The target was an ArsR family transcriptional regulator from Thermoprotei, possibly a single domain of the full protein. Its binding site was largely helical, with contributions from loops and strands.

Target sequence: MRVLGKVERLRILALLRRRPMYVSEIARMLGMPYPLVHLHLKAMERVGLVESRYEMVTGARPHVRRYYRARDFRIVITPDLIARLAGGEGGEG

Starting antibody Fv: VH: QVQLVQSGAEVKKPGSSVKVSCKASGYTFTDYAINWVRQAPGQGLEWIGQIFPEDGEINYNAKFQGRVTITVDKSTTTAYMELSSLRSEDTAVYFCAGIKLTSYIVAMEYWGQGTTVTVSS VL: DIQMTQSPSSLSASVGDRVTITCKASQDVGRALAWYQQKPGKAPKFLIYYATNRYWGVPDRFSGSGSGTDFTLTISSLQPEDFATYFCQQSQSERSTFGQGTKLEIK

Predicted structure:
Amino acid sequence: MRVLGKVERLRILALLRRRPMYVSEIARMLGMPYPLVHLHLKAMERVGLVESRYEMVTGARPHVRRYYRARDFRIVITPDLIARLAGGEGGEG
Amino acid sequence: QVQLVQSGAEVKKPGSSVKVSCKASGYTFTDYAINWVRQAPGQGLEWIGQIFPEDGEINYNAKFQGRVTITVDKSTTTAYMELSSLRSEDTAVYFCAGIKLTSYIVAMEYWGQGTTVTVSS
Amino acid sequence: DIQMTQSPSSLSASVGDRVTITCKASQDVGRALAWYQQKPGKAPKFLIYYATNRYWGVPDRFSGSGSGTDFTLTISSLQPEDFATYFCQQSQSERSTFGQGTKLEIK
């Protein structure tokens, strides 16, 4: 729950609902620094909101890239939940 | 306080390798991305690469791909940068720098003291 | 790779002057830009992150502006300790790059 208290994470999830993306694509589309996007994706991965896979990128300079996709989840927002979030348990850092 | 302490100066011959260490203290090691940056005499800063210690993701400057290896040892909170097939143009001061991943301050906030590597034939 | 070009390469100025240093990216980097100060023989010192935000302890005379491809570092009234080399750095891509630097010298 607290992992969704960061607006940047909601923006990342919205992109990933369209299609899976590399970290660099997310950073570019949101105008966010690459290390910051990496931080948010790792936090969301720890709680199962997203998942990652490695892909071998072939060509003149073969390399491995990580891409992410949103997992299916459902969160019901209630006044009680809002009160709990407002109660000061911090977001994930 | 956060400190990054690097290994001492090195004098190397062309064709050899150098491995520079960067010992981190004063924070949780996995909370930082470790970057390597070099500066040749009288020149600007050149980014070499970055490692995220938690998952081991590494990004390299394409110029160094194939010659550089960045690693971490979590048990000693030490990052390493190894550059092989040294040439005279690799003579530089090599810095490690940390980006704190638990804050919105996403820039190289903490720097090591630098390690001078001299490559002479 | 995204190239960062600083202007001017060097600059002479007097204490009290207003100084402007520019940084231009070859591609849109959004606000993923930082500024650093470096004095001879020292590691760089972080000044500005996210194009416009001063790091804690950085004097108010330093300000950053811009987004996308065009960025500016301004020092509103130079002090003796400000004579140094300044670098911009993009972190938009997984392969970060620095500008070539701007050396600020005392006139």
């Amino acid at each position: 729950m607290r992992v969704l208290g960061k607006v940047e994470r909601l923006r990342i999830l919205a992109l990933l609902r369209r299609r899976p993306m590399y970290v660099s694509e997310i950073a570019r589309m949101l105008g966010m620094p690459y290390p910051l996007v990496h931080l948010h994706l790792k936090a969301m991965e720890r709680v199962g909101l997203v998942e990652s896979r490695y892909e071998m990128v072939t060509g003149a300079r073969p390399h491995v890239r990580r891409y992410y996709r949103a997992r299916d989840f459902r969160i019901v927002i209630t006044p009680d939940l809002i009160a709990r979030l407002a109660g000061g348990e911090g977001g994930e850092g | 306080q956060v400190q990054l302490v690097q290994s001492g100066a090195e004098v190397k011959k062309p064709g050899s390798s150098v491995k520079v260490s960067c010992k981190a203290s004063g924070y949780t090691f996995t909370d930082y991305a470790i970057n390597w940056v070099r500066q040749a005499p009288g020149q600007g800063l050149e980014w070499i690469g970055q490692i995220f210690p938690e998952d081991g993701e590494i990004n390299y400057n394409a110029k160094f791909q194939g010659r550089v290896t960045i690693t971490v040892d979590k048990s000693t909170t030490t990052a390493y940068m190894e550059l092989s097939s040294l040439r005279s143009e690799d003579t530089a001061v090599y810095f490690c720098a940390g980006i704190k991943l638990t804050s919105y301050i996403v820039a190289m906030e903490y720097w090591g003291q630098g390690t001078t590597v001299t490559v002479s034939s | 790779d995204i190239q960062m070009t600083q202007s001017p390469s060097s600059l002479s100025a007097s204490v009290g002057d207003r100084v402007t240093i520019t940084c231009k990216a070859s591609q849109d980097v959004g606000r993923a830009l930082a500024w650093y100060q470096q004095k001879p023989g020292k590691a760089p010192k972080f000044l500005i992150y996210y194009a416009t935000n001063r790091y804690w302890g950085v004097p108010d005379r330093f300000s950053g502006s811009g987004s996308g491809t065009d960025f500016t570092l301004t020092i509103s009234s130079l002090q003796p300790e400000d004579f140094a080399t300044y670098f911009c750095q993009q972190s938009q891509s997984e392969r970060s790059t620095f500008g070539q630097g701007t050396k600020l010298e005392i006139k």

All structures and binding outcomes described here were computed, and none was measured. Numbering is sequential along each chain; binder residues are marked VH or VL, and unmarked residues belong to the target.

In the starting design, VH Phe52 lay against Tyr34, Pro35 and His38, while its acidic neighbours in CDR-H2 paired with Lys42, Arg46 and Arg66. CDR-H3 covered Pro33, Pro35, Leu36 and His40, and the VL loops gathered around Pro33 and Tyr34.

The predicted outcome of VH Glu54Asp for engagement of the target was an improvement. The glutamate in CDR-H2 had formed a salt bridge with Arg46, whereas the shorter aspartate hydrogen-bonded to His38, taking over that role from VH Asp55. VH Glu57 also settled against Tyr34, and VL Arg31 gained a backbone hydrogen bond with Gly31, although VL Gln92 lost its bond to Ala27. The shorter acid may have let the Fv sit more favourably, and it was carried forward.

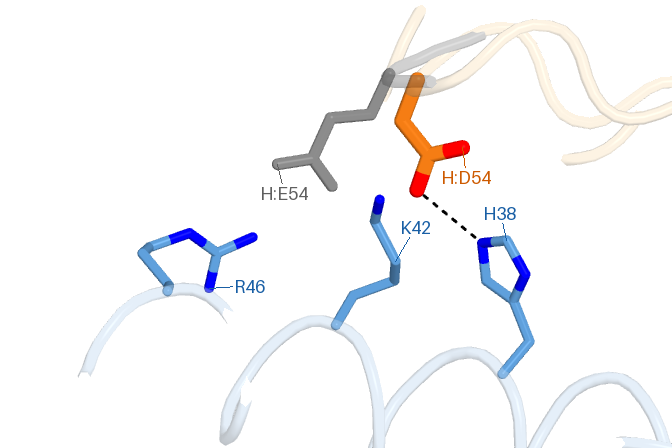
VH Glu54Asp is shown with the old side chain in gray, the new one in orange, and target His38, Lys42 and Arg46 in blue. Dashes in these pictures mark polar contacts in a single prediction; the text counts only contacts that most of the models share.

Against the best design so far, the VH Val106Ile variant was predicted to bind far more weakly. The valine in CDR-H3 had rested on Pro33, Pro35 and Leu36, but with isoleucine the complex could not be modelled reliably. Since both residues are hydrophobic, a lack of room for the extra carbon was the likely cause.

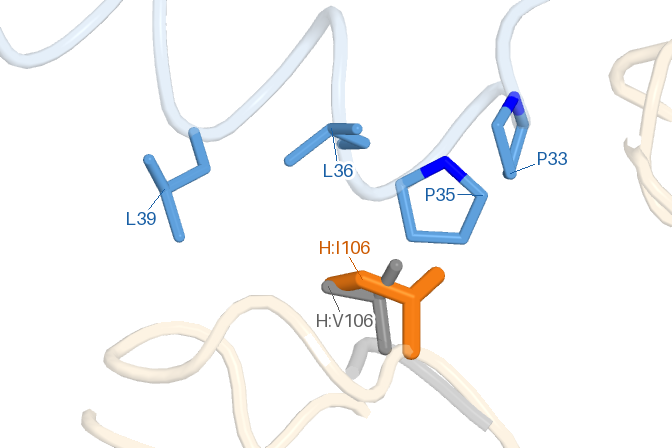
VH Val106Ile is shown beside target Pro33, Pro35, Leu36 and Leu39.

With VL Ser91Asn applied, predicted binding was roughly maintained. This CDR-L3 position kept its backbone hydrogen bond with Tyr34, an interaction that does not use the side chain. The asparagine added contact with Pro33, and VH Asp55 with Arg66, but without clear benefit, so serine was retained.

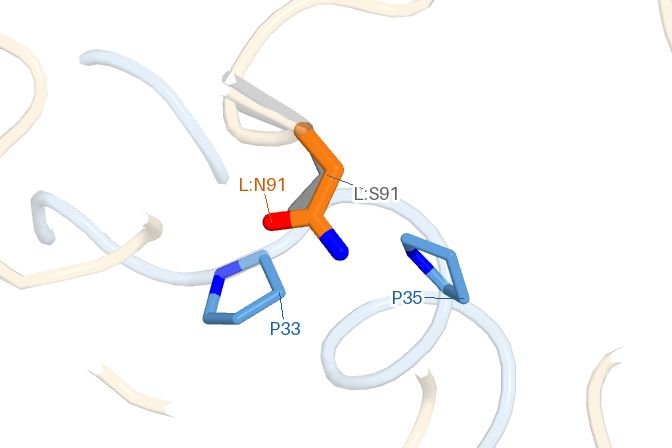
VL Ser91Asn is shown with target Pro33 and Pro35.

Adding VL Ser93Met was expected to make binding weaker. Both serine and methionine only grazed Tyr34 from this position in CDR-L3, so the contacts did not explain the loss.

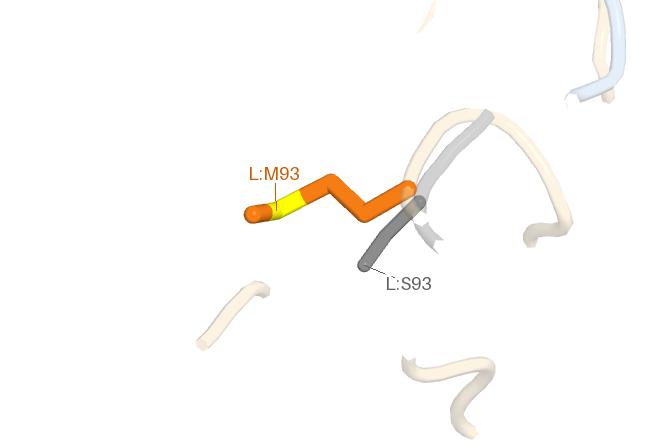
VL Ser93Met is shown, with no target residue near enough to draw.

With VL Ser93Lys, the binder was predicted to hold the target far less avidly. The serine had made only marginal contact with Tyr34, yet the lysine variant yielded no dependable bound arrangement. Long side chains may have suited this loop position poorly, with positive charge perhaps a further burden against an arginine-rich site.

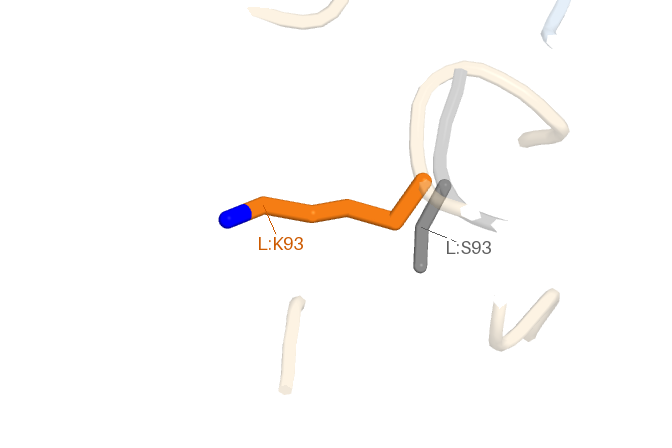
VL Ser93Lys appears alone, as no target residue lies close enough.

The computed outcome of VH Leu101Glu + VL Ser91Thr was a loss of binding strength. The leucine in CDR-H3 had brushed Pro35 and Leu39, and glutamate brushed only Leu39, while threonine preserved the backbone bond with Tyr34. The His38 hydrogen bond passed from VH Asp54 back to VH Asp55, and VL Gln92 regained its bond to Ala27. A carboxylate beside a nonpolar surface may have been costly, but neither substitution was tested alone.

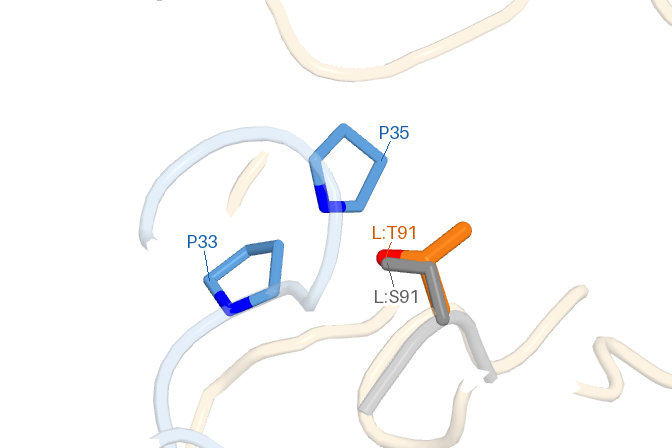
VL Ser91Thr is shown next to target Pro33 and Pro35.

Compared with the best design so far, VL Ser91Pro bound more weakly in the model, and its placement on the target was uncertain. The serine had bonded to Tyr34 through the main chain. Proline lacks an amide hydrogen and restricts backbone geometry, so it may have distorted the loop that presented this bond.

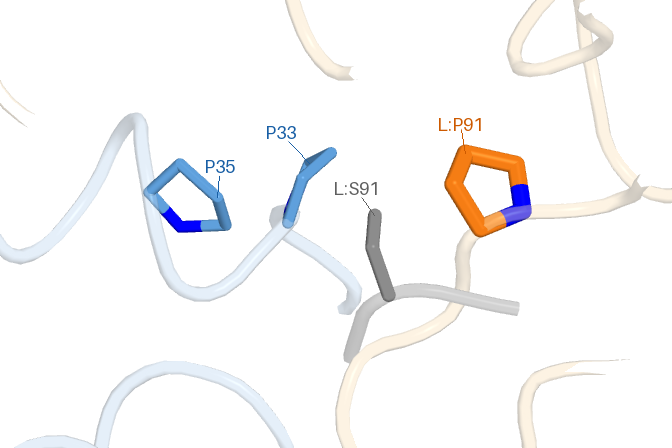
VL Ser91Pro is shown alongside target Pro33 and Pro35.

With VH Glu57Gln + VH Leu101Met applied, modelled binding was reduced. The glutamate in CDR-H2 had hydrogen-bonded to Tyr34 and His38 and lain against Tyr34, whereas glutamine merely skimmed Tyr34, Tyr54, Val64 and Arg66. Methionine made firmer contact than leucine, meeting His38 and Leu39. Losing a charged hydrogen-bond acceptor was a plausible cause, although the two effects could not be separated.

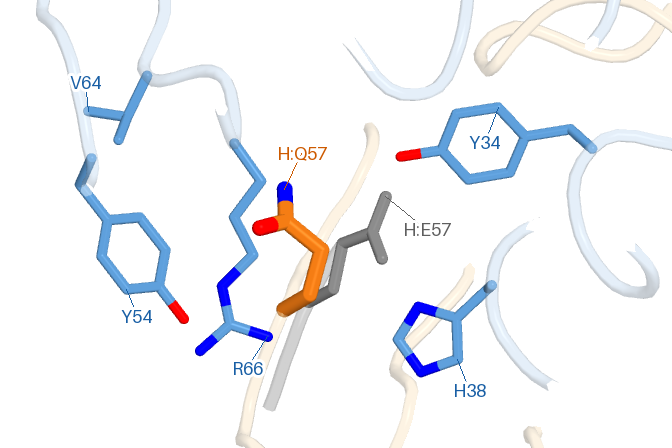
VH Glu57Gln is shown among target Tyr34, His38, Tyr54, Val64 and Arg66.

Adding VH Leu101Phe was expected to weaken binding. The ring pressed against Pro35, His38 and Leu39, where leucine had made only light contact. Around it, VH Thr102 gained Leu39, but VH Tyr104 lost Leu39 and His40, and the packing of VH Glu57 shifted from Tyr34 to His38. The bulkier residue apparently made its contacts at the expense of other parts of the interface.

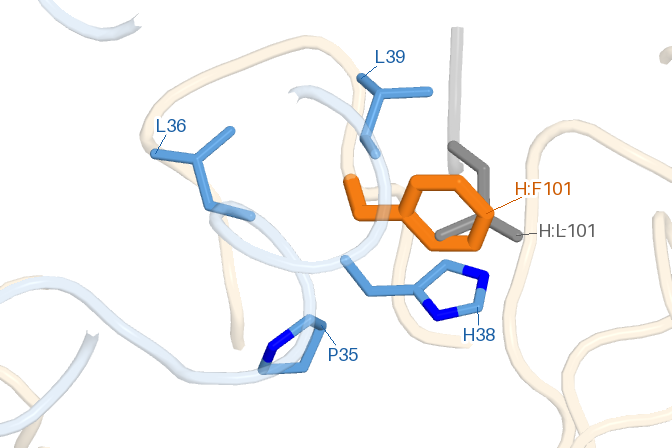
VH Leu101Phe is shown facing target Pro35, Leu36, His38 and Leu39.

With VH Ser103Glu + VH Val106Trp, the binder was predicted to engage the target much less avidly. In CDR-H3, the serine had scarcely reached Leu39, while the valine had fitted against Pro33, Pro35 and Leu36. No trustworthy complex emerged for the variant. Crowding by tryptophan would agree with the isoleucine result, but the new charge could also have contributed.

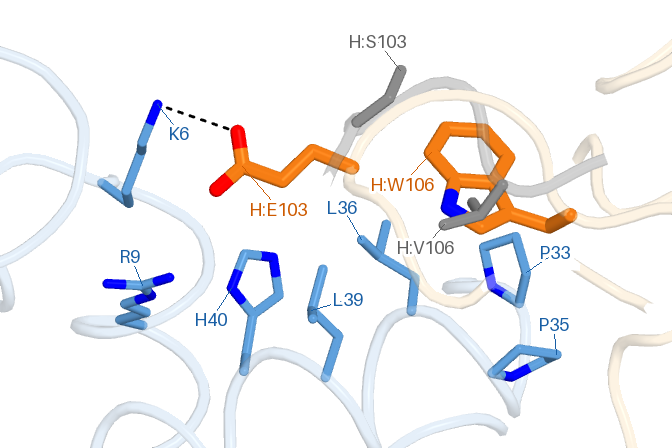
VH Ser103Glu + VH Val106Trp is shown with target Lys6, Arg9, Pro33, Pro35, Leu36, Leu39 and His40.

The predicted outcome of VH Ile58Thr + VL Ser91Ile was a loss of affinity. Neither residue at VH position 58, in CDR-H2, touched the target consistently. VL Ile91 kept the Tyr34 backbone bond and added contact with Pro33. VL Gln92 exchanged its packing against Ala27 for hydrogen bonds to the backbone of Ala27, Met32 and Tyr34, but VL Arg31 lost its bond with Gly31 and VH Glu57 its packing against Tyr34. These mixed changes did not identify which substitution was responsible.

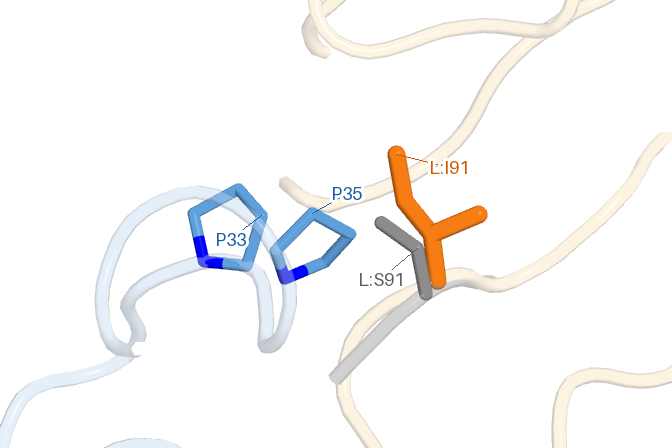
VL Ser91Ile is shown near target Pro33 and Pro35.

Against the best design so far, the VH Val106Ala variant was computed to bind more tightly. Alanine stayed in contact with Pro33 and Leu36 and gave up Pro35. Together with the results for larger residues, this suggested a confined space in which even valine was too bulky for the best fit. The substitution was carried forward alongside VH Glu54Asp.

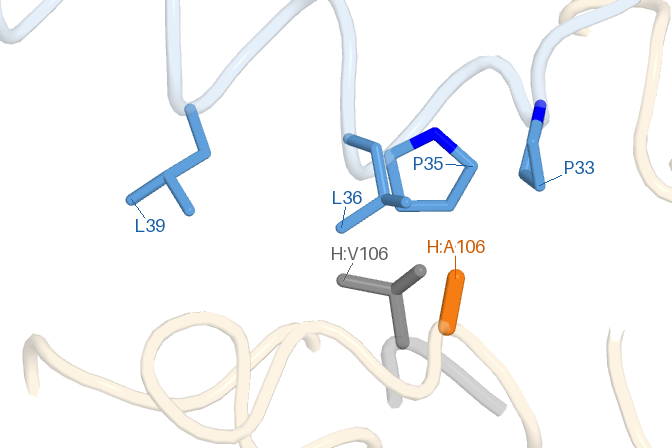
VH Val106Ala is shown beside target Pro33, Pro35, Leu36 and Leu39.

With VL Ala32Ser applied, predicted binding was reduced. Both residues met Pro33 from CDR-L1, but the CDR-H3 contacts changed: VH Tyr104 traded Leu39 and His40 for Met32 and Pro33, VH Thr102 gained Leu39, and VH Ala106 lost Leu36. A hydroxyl beside the nonpolar proline ring may have unsettled the packing shared by the two chains.

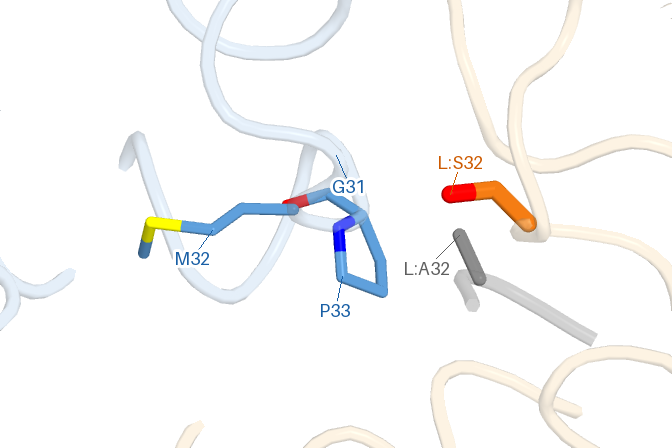
VL Ala32Ser is shown with target Gly31, Met32 and Pro33.

Adding VL Tyr50Arg + VL Gln92Asn was expected to make binding tighter. In CDR-L2, the tyrosine had leaned on Pro33, whereas the long, basic arginine lay along Leu36 and formed a salt bridge with Glu8. In CDR-L3, the glutamine had rested against Ala27 and Arg28, whereas the shorter asparagine hydrogen-bonded to the backbone of Ala27 and Met32. VH Asp55 also gained packing against Arg66. Both substitutions supplied complementary polar interactions, so either could have helped, and the pair was carried forward.

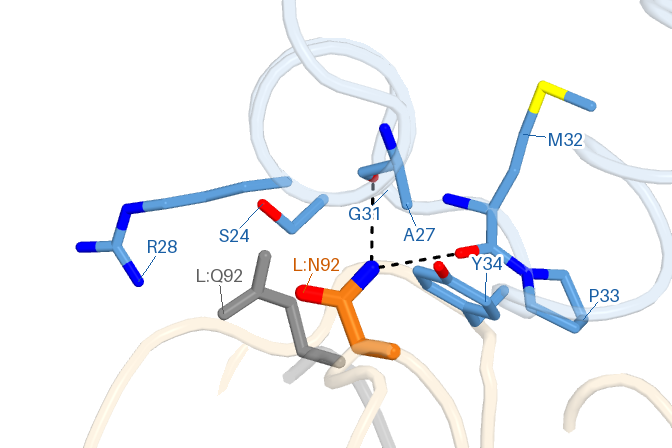
VL Gln92Asn is shown among target Ser24, Ala27, Arg28, Gly31, Met32, Pro33 and Tyr34.

With VL Arg50Pro, the binder was predicted to hold the target less avidly. Proline made no lasting target contact, forfeiting both the Glu8 salt bridge and the contact with Leu36. Several VH contacts also shifted, including the loss of VH Ile99 from Pro35. This supported a useful role for the arginine, which was retained, although proline might also have altered the loop.

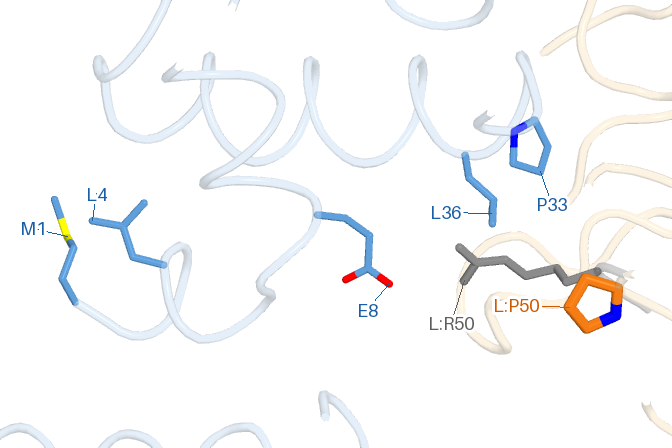
VL Arg50Pro is shown with target Met1, Leu4, Glu8, Pro33 and Leu36.

The best design overall thus carried VH Glu54Asp + VH Val106Ala + VL Tyr50Arg + VL Gln92Asn. It was predicted to bind far better than the starting design, and its interface was modelled with confidence.

Final design: VH: QVQLVQSGAEVKKPGSSVKVSCKASGYTFTDYAINWVRQAPGQGLEWIGQIFPDDGEINYNAKFQGRVTITVDKSTTTAYMELSSLRSEDTAVYFCAGIKLTSYIAAMEYWGQGTTVTVSS VL: DIQMTQSPSSLSASVGDRVTITCKASQDVGRALAWYQQKPGKAPKFLIYRATNRYWGVPDRFSGSGSGTDFTLTISSLQPEDFATYFCQQSNSERSTFGQGTKLEIK

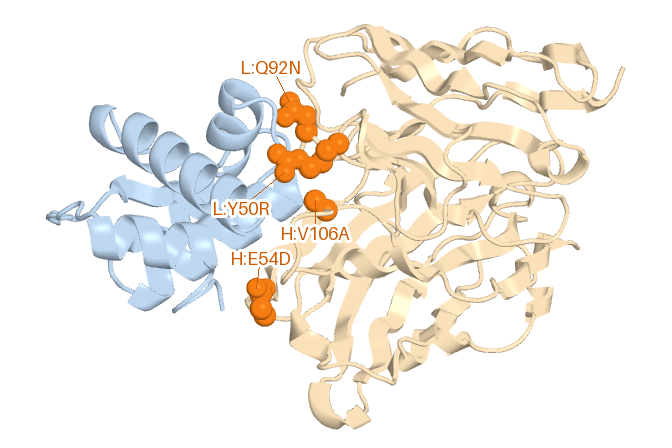
The whole final complex is shown with the target in pale blue, the binder in pale orange and the substituted side chains as orange spheres.

Taken together, the predictions favoured a close fit around target Pro33 to Leu36. Aromatic VH Phe52 covered Tyr34, Pro35 and His38, and VH Tyr104 spanned Met1, Gly5, Leu36, Leu39 and His40. Small, nonpolar alanines at VH 106 and VL 32 suited Pro33. Around this core, the models favoured acidic residues at VH 54, 55 and 57, facing His38, the Lys42 and Arg66 pair, and Tyr34, respectively. They also favoured the combination of an arginine at VL 50, reaching Glu8, and a short amide at VL 92, bonding to the target backbone. Main-chain bonds from VL Arg31 and VL Ser91 secured Gly31 and Tyr34.

The predictions argued against added bulk at VH 106, phenylalanine at VH 101, a hydroxyl at VL 32, long side chains at VL 93, and proline at VL 50 or 91. Extra contact did not reliably improve predicted binding, which appeared to depend more on side chains fitting the available space without displacing their neighbours.